The nanobody covered a largely helical surface on the Fic-like C-terminal domain-containing protein of Methanocalculus chunghsingensis, where alanines, valines and leucines form a nonpolar patch with a few acidic side chains at its edge. All structures here were modeled, and the effects on binding are estimates that no experiment has checked.

Target sequence: MGKKGEGGGETDRHRASTMQVPCKYHASTPQVVTILQAALHENRSRGELQEAAQLKNRDNFRKNYLKPLVEDGLLEPMIPDKPRSPKQRYRTTAAGRALIKAAGEEER

Starting nanobody: EVQLVESGGGLVQAGGSLRLFCAASGFLPANSLSAWLRQAPGKRREWVALITPSDPIYYADSVKDRFTISRDNAKNTVSLQMNSLKPEDTAIYFCARQYSEDQFLWGQGTQVTVSS

In silico complex, binder last:
């Protein structure tokens, strides 16, 4: 006796007590390009990437830019087995470089 | 050689909607990193929307909540649903899709014109 006409696969959009609109920081495509450009030829720390993107909110930067860029293979951590290392740095991958190049946003 | 072809552009009044499509002329890995960009007259080209292999989605601030990028892996197409269009959305829209580890394919573009 399931719900008929239920929107295809919409069941888990109403997870129990978490029926909230996700907190959505502006994930801006220009900032993504700037971050990838900054780490294109040099390994960069989290702070350096955040500064290059001119993003003051550390939580916004980590959640909406750094984490997804690494998960999607556009940035790579230099110390992947120690993700919280204070020495951690990031480098733009071949995929990230290709993305920049496709838009005509090649290195400076 | 694989090429991308955009379609779905046209003239529309402010407040209207359009759906753009990006089709590949040959084999292209499913789930490839895909993007829509646009270039307005006299402006720099800008990223509009990006969808990645793990399905995270990024939008330009100016189109957030109005545009939706989507991918149909079975048909190997990428689309951009554009709602609540404004005159400032007038531009040539380009599709870009990852072909290999270091190559993106680039479409020729489709014109979108939004009149007041």
């Amino acid at each position: 006796m399931g719900k008929k006409g239920e929107g295809g696969g919409e069941t888990d959009r109403h997870r129990a007590s978490t029926m909230q609109v996700p907190c959505k920081y502006h994930a801006s495509t220009p900032q993504v390009v700037t971050i990838l450009q900054a780490a294109l030829h040099e390994n960069r720390s989290r702070g350096e990437l955040q500064e290059a993107a001119q993003l003051k909110n550390r939580d916004n930067f980590r959640k909406n830019y750094l984490k997804p860029l690494v998960e999607d293979g556009l940035l790579e951590p230099m110390i992947p087995d120690k993700p919280r290392s204070p020495k951690q740095r990031y480098r733009t991958t071949a995929a990230g470089r290709a993305l920049i190049k496709a838009a005509g946003e090649e290195e400076r | 050689e694989v090429q991308l072809v955009e379609s779905g552009g046209g003239l529309v009044q402010a407040g209207g909607s359009l759906r753009l499509f990006c089709a590949a002329s040959g084999f292209l890995p499913a789930n490839s990193l895909s993007a829509w960009l646009r270039q307005a007259p006299g402006k720099r080209r800008e990223w509009v929307a990006l969808i990645t292999p793990s399905d995270p989605i990024y939008y330009a601030d100016s189109v957030k909540d109005r545009f939706t990028i989507s991918r149909d892996n079975a048909k190997n197409t990428v689309s951009l649903q554009m709602n609540s269009l404004k005159p400032e959305d007038t531009a040539i829209y380009f599709c870009a899709r990852q072909y290999s580890e270091d190559q993106f394919l680039w479409g020729q573009g489709t014109q979108v014109t939004v009149s007041s």

Numbering runs sequentially along each chain, without an antibody scheme. At the start, the binder's L33, L50, F104 and framework W47 gathered around target L99. In CDR2, T52 and S54 hydrogen-bonded to target D72, and Y58 lay against target A27, T29 and V32. CDR3 met the target helix running from A94 to A103. Each mutant was compared with the parent sequence, meaning the best design up to that point. Mutated residues always belong to the binder.

The first mutant combined L28->I, S54->R, Y58->F and D102->N, and its predicted affinity was lower. L28 had made no lasting contact, but the other mutations altered the hydrogen bond to target D72, the ring beside target V32 and the CDR3 contact with target A94. The mutant could not be placed reliably, so the responsible mutation was unclear.

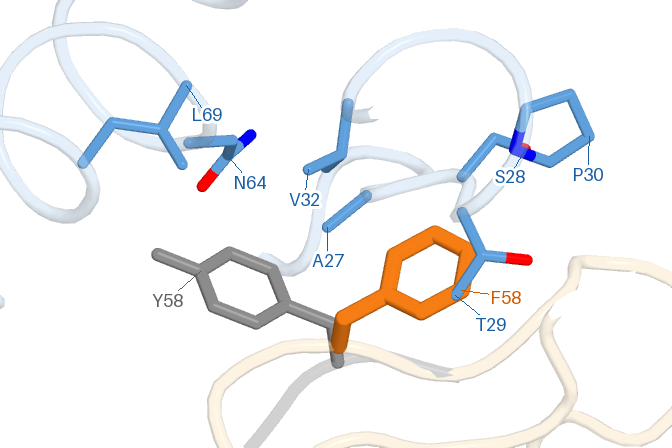
Y58->F near target A27, T29 and V32, with the old side chain in gray, the new one in orange and target residues in blue. Dashes in these pictures mark polar contacts in a single prediction; a bond that most other predictions lack is treated as absent in the text.

Y58->Q with F104->L was predicted to destabilize the complex. Both removed aromatic rings from nonpolar surface, F104 having covered target A98, L99 and A102. Poorer burial was a plausible cause, though no dependable binding geometry emerged.

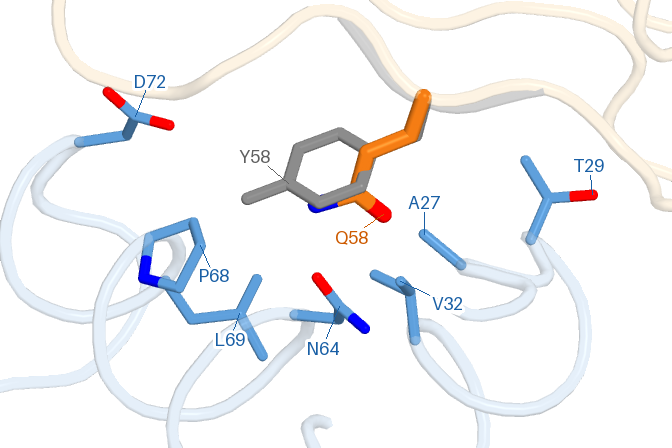
Y58->Q beside target A27, T29 and V32.

L33->F and Y58->N together underperformed in silico. The first enlarged a CDR1 side chain touching target L74 and L99, and the second put a short amide in place of the tyrosine ring. Either might have spoiled the fit, and the docking was again uncertain.

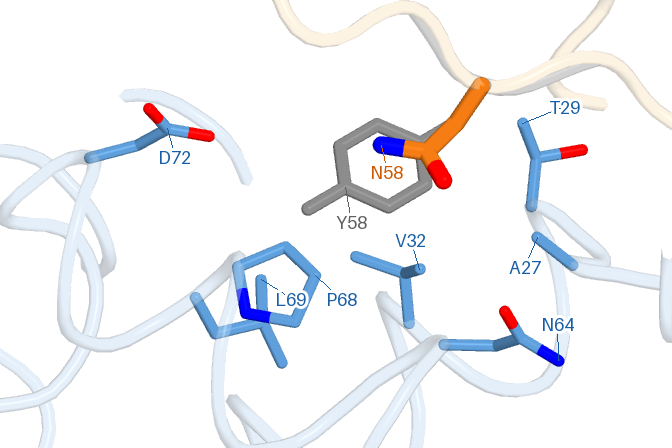
Y58->N with target A27, T29, V32 and P68.

For L33->A plus L50->V, predicted binding was weaker. Both leucines had reached target L99, so shortening them may have left it poorly covered, although the model was too uncertain to show this.

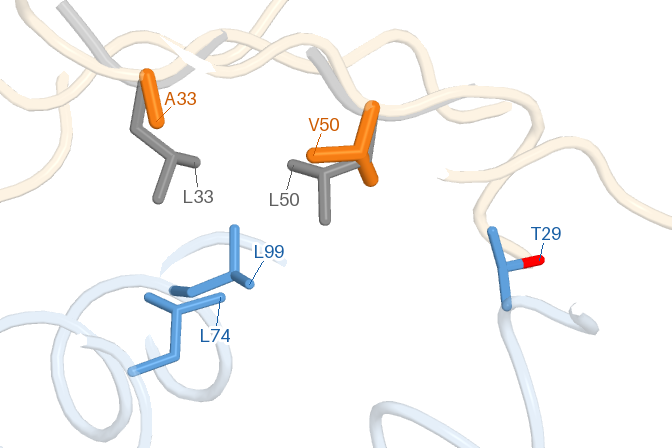
L33->A and L50->V near target T29, L74 and L99.

L33->T with Y59->R left predicted affinity about the same. L33 had contacted the two target leucines, whereas Y59 in CDR2 had only grazed target A27, S28 and T29. The mutant had no well-defined placement, making this weak evidence that either mutation was tolerated. The starting sequence remained the parent.

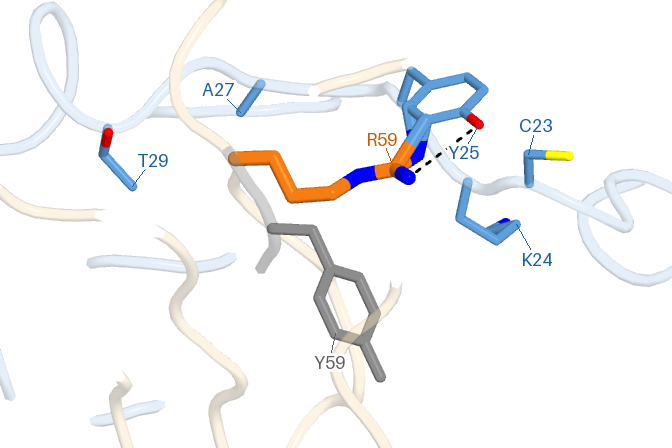
Y59->R near target Y25, A27 and T29.

The single mutation P56->V was predicted to stabilize the complex greatly. The CDR2 proline had made no persistent contact, while valine rested against target P68. A proline ring offers a nonpolar face that suits such a side chain, and removing the binder's own proline may also have let its loop settle differently. This mutant became the parent sequence.

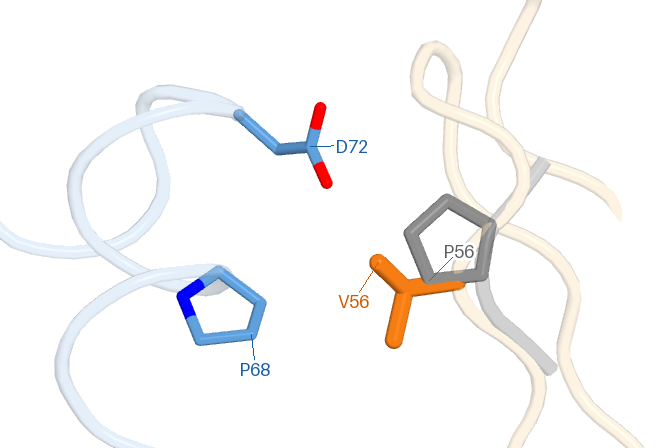
P56->V beside target P68 and D72.

Next came S54->R, V56->Y, I57->L and Q98->L, which together outperformed the parent in silico. S54 had hydrogen-bonded to target D72. R54 kept the backbone bond, lay along target E71 and D72, and bonded to the E71 backbone, placing a positive charge at the acidic edge. Y56 retained the contact with target P68 and added a hydrogen bond to E71.

Where I57 had made no steady contact, L57 touched target C23 and paired its backbone with target A27. L98 in CDR3 remained peripheral. Binder Y58 meanwhile lost contacts with target S28 and Y65 and a hydrogen bond to the N64 backbone. No mutation could be credited alone, and all four were carried forward.

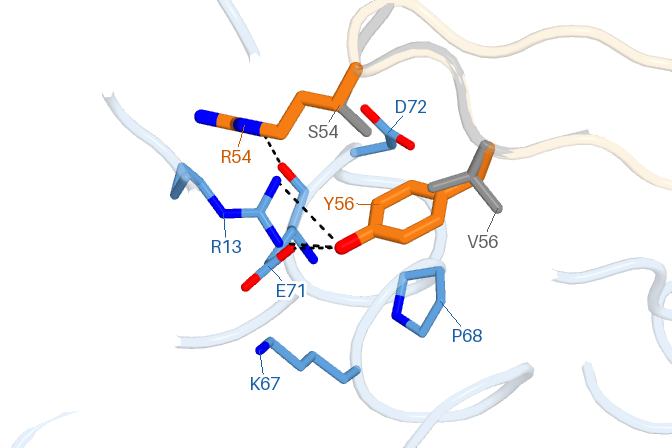
V56->Y and S54->R near target K67, P68, E71 and D72.

Y99->N made no appreciable difference to predicted binding. Neither residue at this CDR3 position held on to the target. The binder shifted, with D102 gaining target A95 while E101 left target A94 and Y59 lost its backbone bond to target A27. The mutation was not kept.

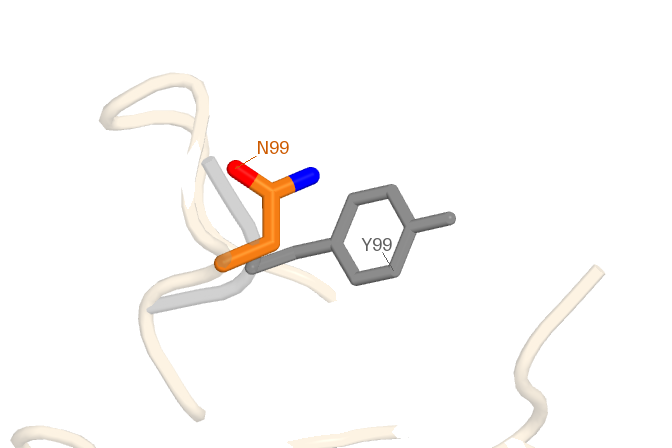
Y99->N, with no target residue close enough to be drawn.

With T52->K and Y58->A, predicted affinity was much lower, and no reliable complex was obtained. T52 had both touched and hydrogen-bonded to target D72. Lysine complements that charge but may have been too long for the site, while alanine could hardly replace the ring against target A27 and V32.

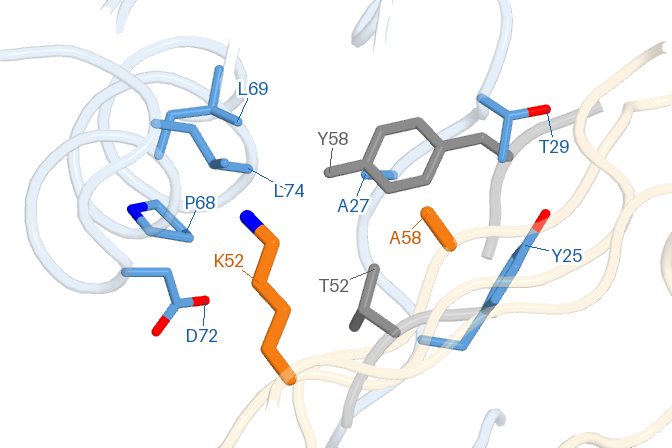
Y58->A and T52->K with target A27, T29, P68 and D72.

The mutant carrying Y56->H, L57->V, Y58->I and E101->W underperformed markedly in silico. H56 stayed on target P68 but hydrogen-bonded to D72 instead of E71. V57 lost the contact with target C23 and the backbone bond to A27. Yet I58 touched target A27, S28, T29 and V32, W101 traded contact with target A94 for a backbone bond to A95, and binder K64 gained a bond to target S28. With gains beside the losses, the contacts did not readily explain so large a drop.

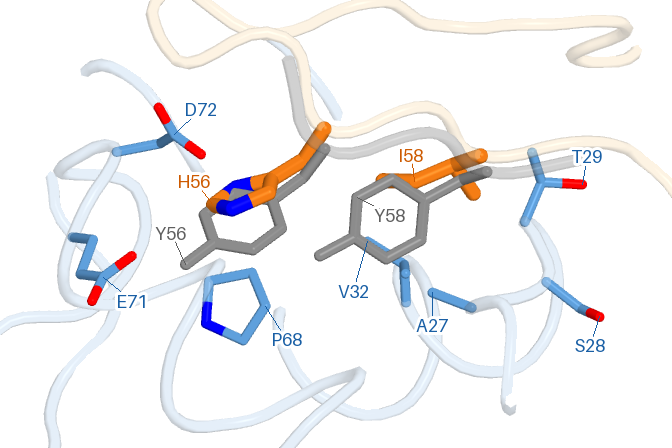
Y58->I and Y56->H among target A27, V32, P68, E71 and D72.

L28->I with Y58->F gave stronger predicted binding. Position 28 in CDR1 stayed away from the target, while F58 kept the tyrosine's contacts with target A27 and V32 and added Y65 and P68. Losing the hydroxyl plausibly let the ring sit better among these nonpolar groups, although Y58->F was never tested alone. Both mutations, like S54->R, had been in the first mutant, so their value apparently depended on the surrounding sequence. This became the new parent.

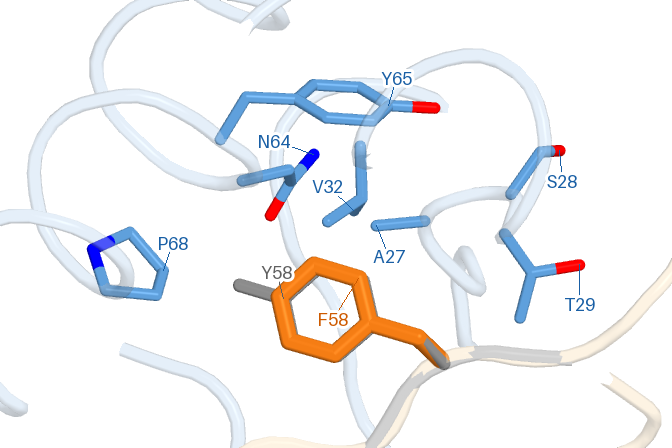
Y58->F among target A27, V32, Y65 and P68.

Y56->E and L57->F were predicted to destabilize the complex severely. Y56 had covered target P68 and bonded to E71, whereas L57 only brushed target A27 in this parent. A carboxylate so near target E71 and D72 could be repelled, but the mutant's position was too uncertain to confirm it.

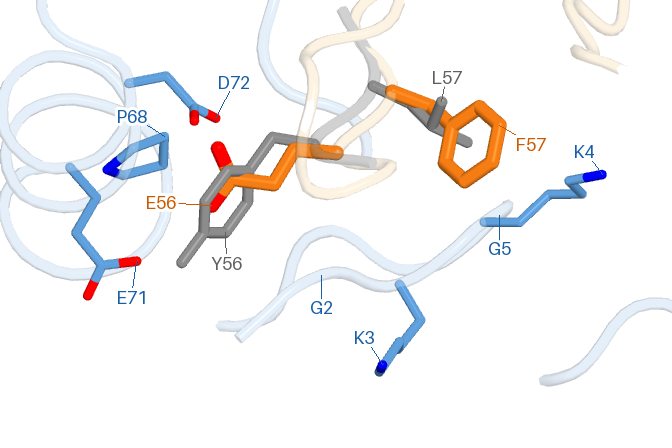
Y56->E and L57->F, with target P68, E71 and D72.

Combining P53->G, D55->E, Y56->W and Y59->F made predicted binding far weaker. W56 still touched target P68, bonded to E71 and also reached K67. F59 preserved the contact with target H26 and the backbone bonds to A27 and T29, and position 55 stayed out of contact. However, G53 replaced the proline's packing against target D72 with a backbone bond, and binder R54 lost its salt bridge to D72 and its bond to the E71 backbone. A more flexible loop may have held the arginine less well.

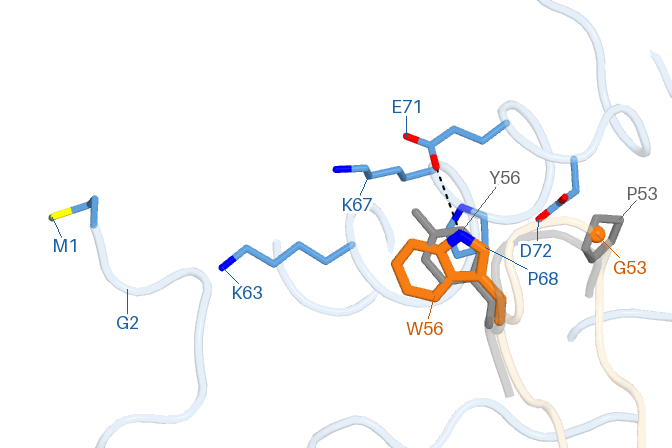
Y56->W and P53->G near target K67, P68, E71 and D72.

L33->Y, T52->S, P53->S and Y56->R fell far short of the parent in silico. They enlarged the residue touching target L74, trimmed two that lay against target D72, and removed the ring from target P68. Without a trustworthy model of the complex, these effects could not be separated.

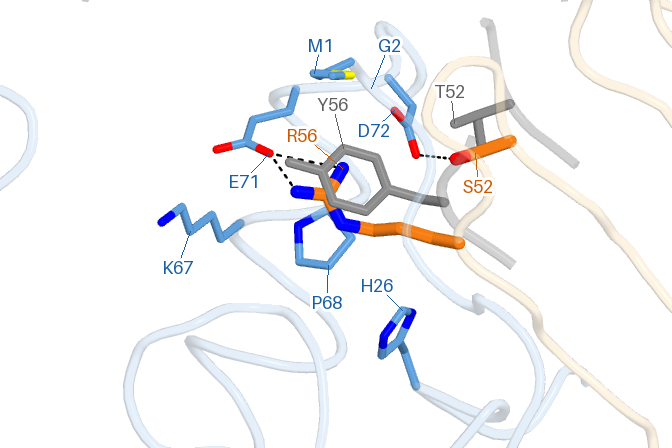
Y56->R and T52->S near target P68, E71 and D72.

Predicted affinity for P53->M, Y56->A, Y59->L and D102->E was much lower. A56 scarcely reached target P68 and could not bond to E71. L59 touched target Y25 instead of H26 and lost the backbone bonds to A27 and T29. M53 swapped packing against target D72 for a backbone bond, while E102 stayed on target A94. Binder R54 also lost its salt bridge, and W47 its backbone bond to target T29, suggesting that both ends of CDR2 had loosened.

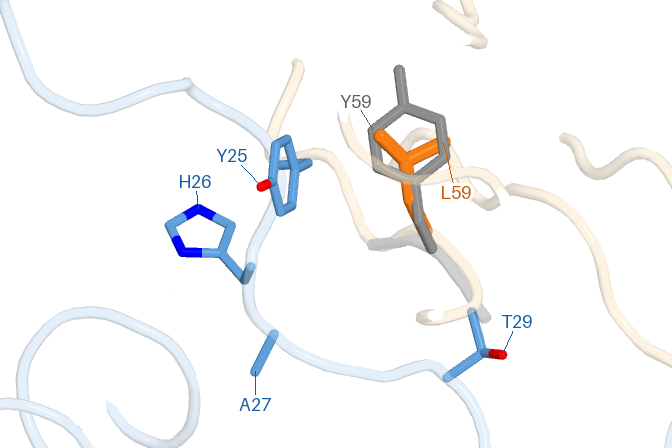
Y59->L beside target Y25, H26, A27 and T29.

L50->H with L57->M was predicted to destabilize the complex strongly. H50 still touched target L99, but brought a polar ring onto a hydrophobic spot, and M57 reached target H26 rather than skimming A27. Binder R54 moved its salt bridge from target D72 to E71 and lost its bond to the E71 backbone, while W47 lost its bond to target T29. A poor fit at position 50 could have displaced these neighbors, though the two mutations were not separated.

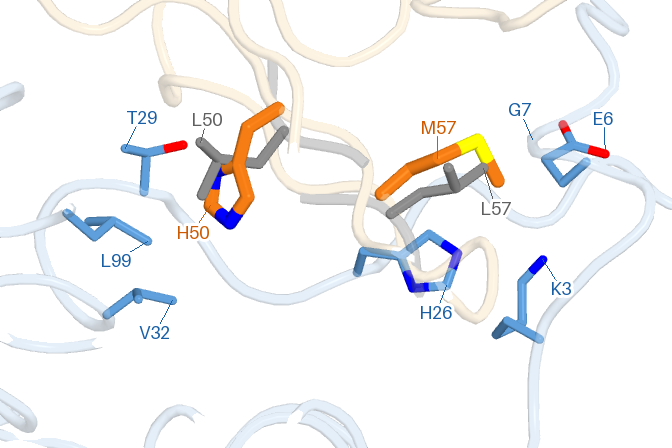
L57->M and L50->H with target H26, T29, V32 and L99.

A30->G, D55->G, D102->N and Q103->E performed about as well as the parent in silico. Positions 30 and 55 remained off the interface, N102 touched target A94 as the aspartate had, and position 103 still only grazed target A98. The unchanged contacts fitted the neutral result, and the parent was retained.

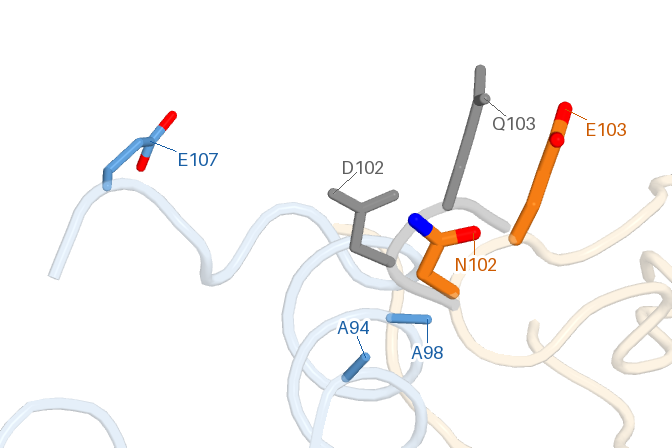
D102->N and Q103->E near target A94, A98 and E107.

The best design was therefore the one completed by L28->I and Y58->F, which also carried S54->R, P56->Y (by way of valine), I57->L and Q98->L. Its interface was modeled with confidence, and its predicted binding was far stronger than that of the starting nanobody.

Final sequence: EVQLVESGGGLVQAGGSLRLFCAASGFIPANSLSAWLRQAPGKRREWVALITPRDYLFYADSVKDRFTISRDNAKNTVSLQMNSLKPEDTAIYFCARLYSEDQFLWGQGTQVTVSS

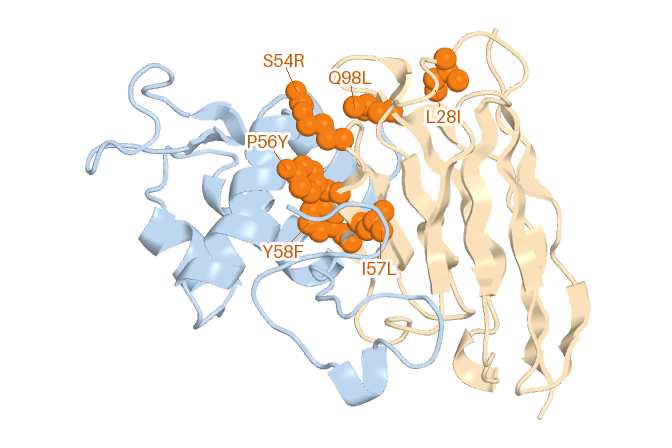
The final complex, with the target in pale blue, the binder in pale orange and side chains that differ from the start as orange spheres.

Overall, the predictions favored nonpolar cover of target P68 from binder position 56, first by valine, the only isolated gain, and then by tyrosine, which also bonded to target E71. They favored phenylalanine at 58 among target A27, V32, Y65 and P68. At the acidic edge, they favored a compact hydrogen-bonding T52, P53 and a positive R54 around target D72. Binder L33 covered target L74, while W47, L50 and F104 supplied hydrophobic side chains around target L99, and the Y59 backbone bonded to target A27 and T29.

The predictions argued against an acidic or very small residue at 56, loss of the aromatic ring at 58, a smaller or polar residue at 50, and replacement of T52 or P53, although each warning came from combined mutations. Changes tried at binder positions 30, 55, 99, 102 and 103 offered no predicted benefit.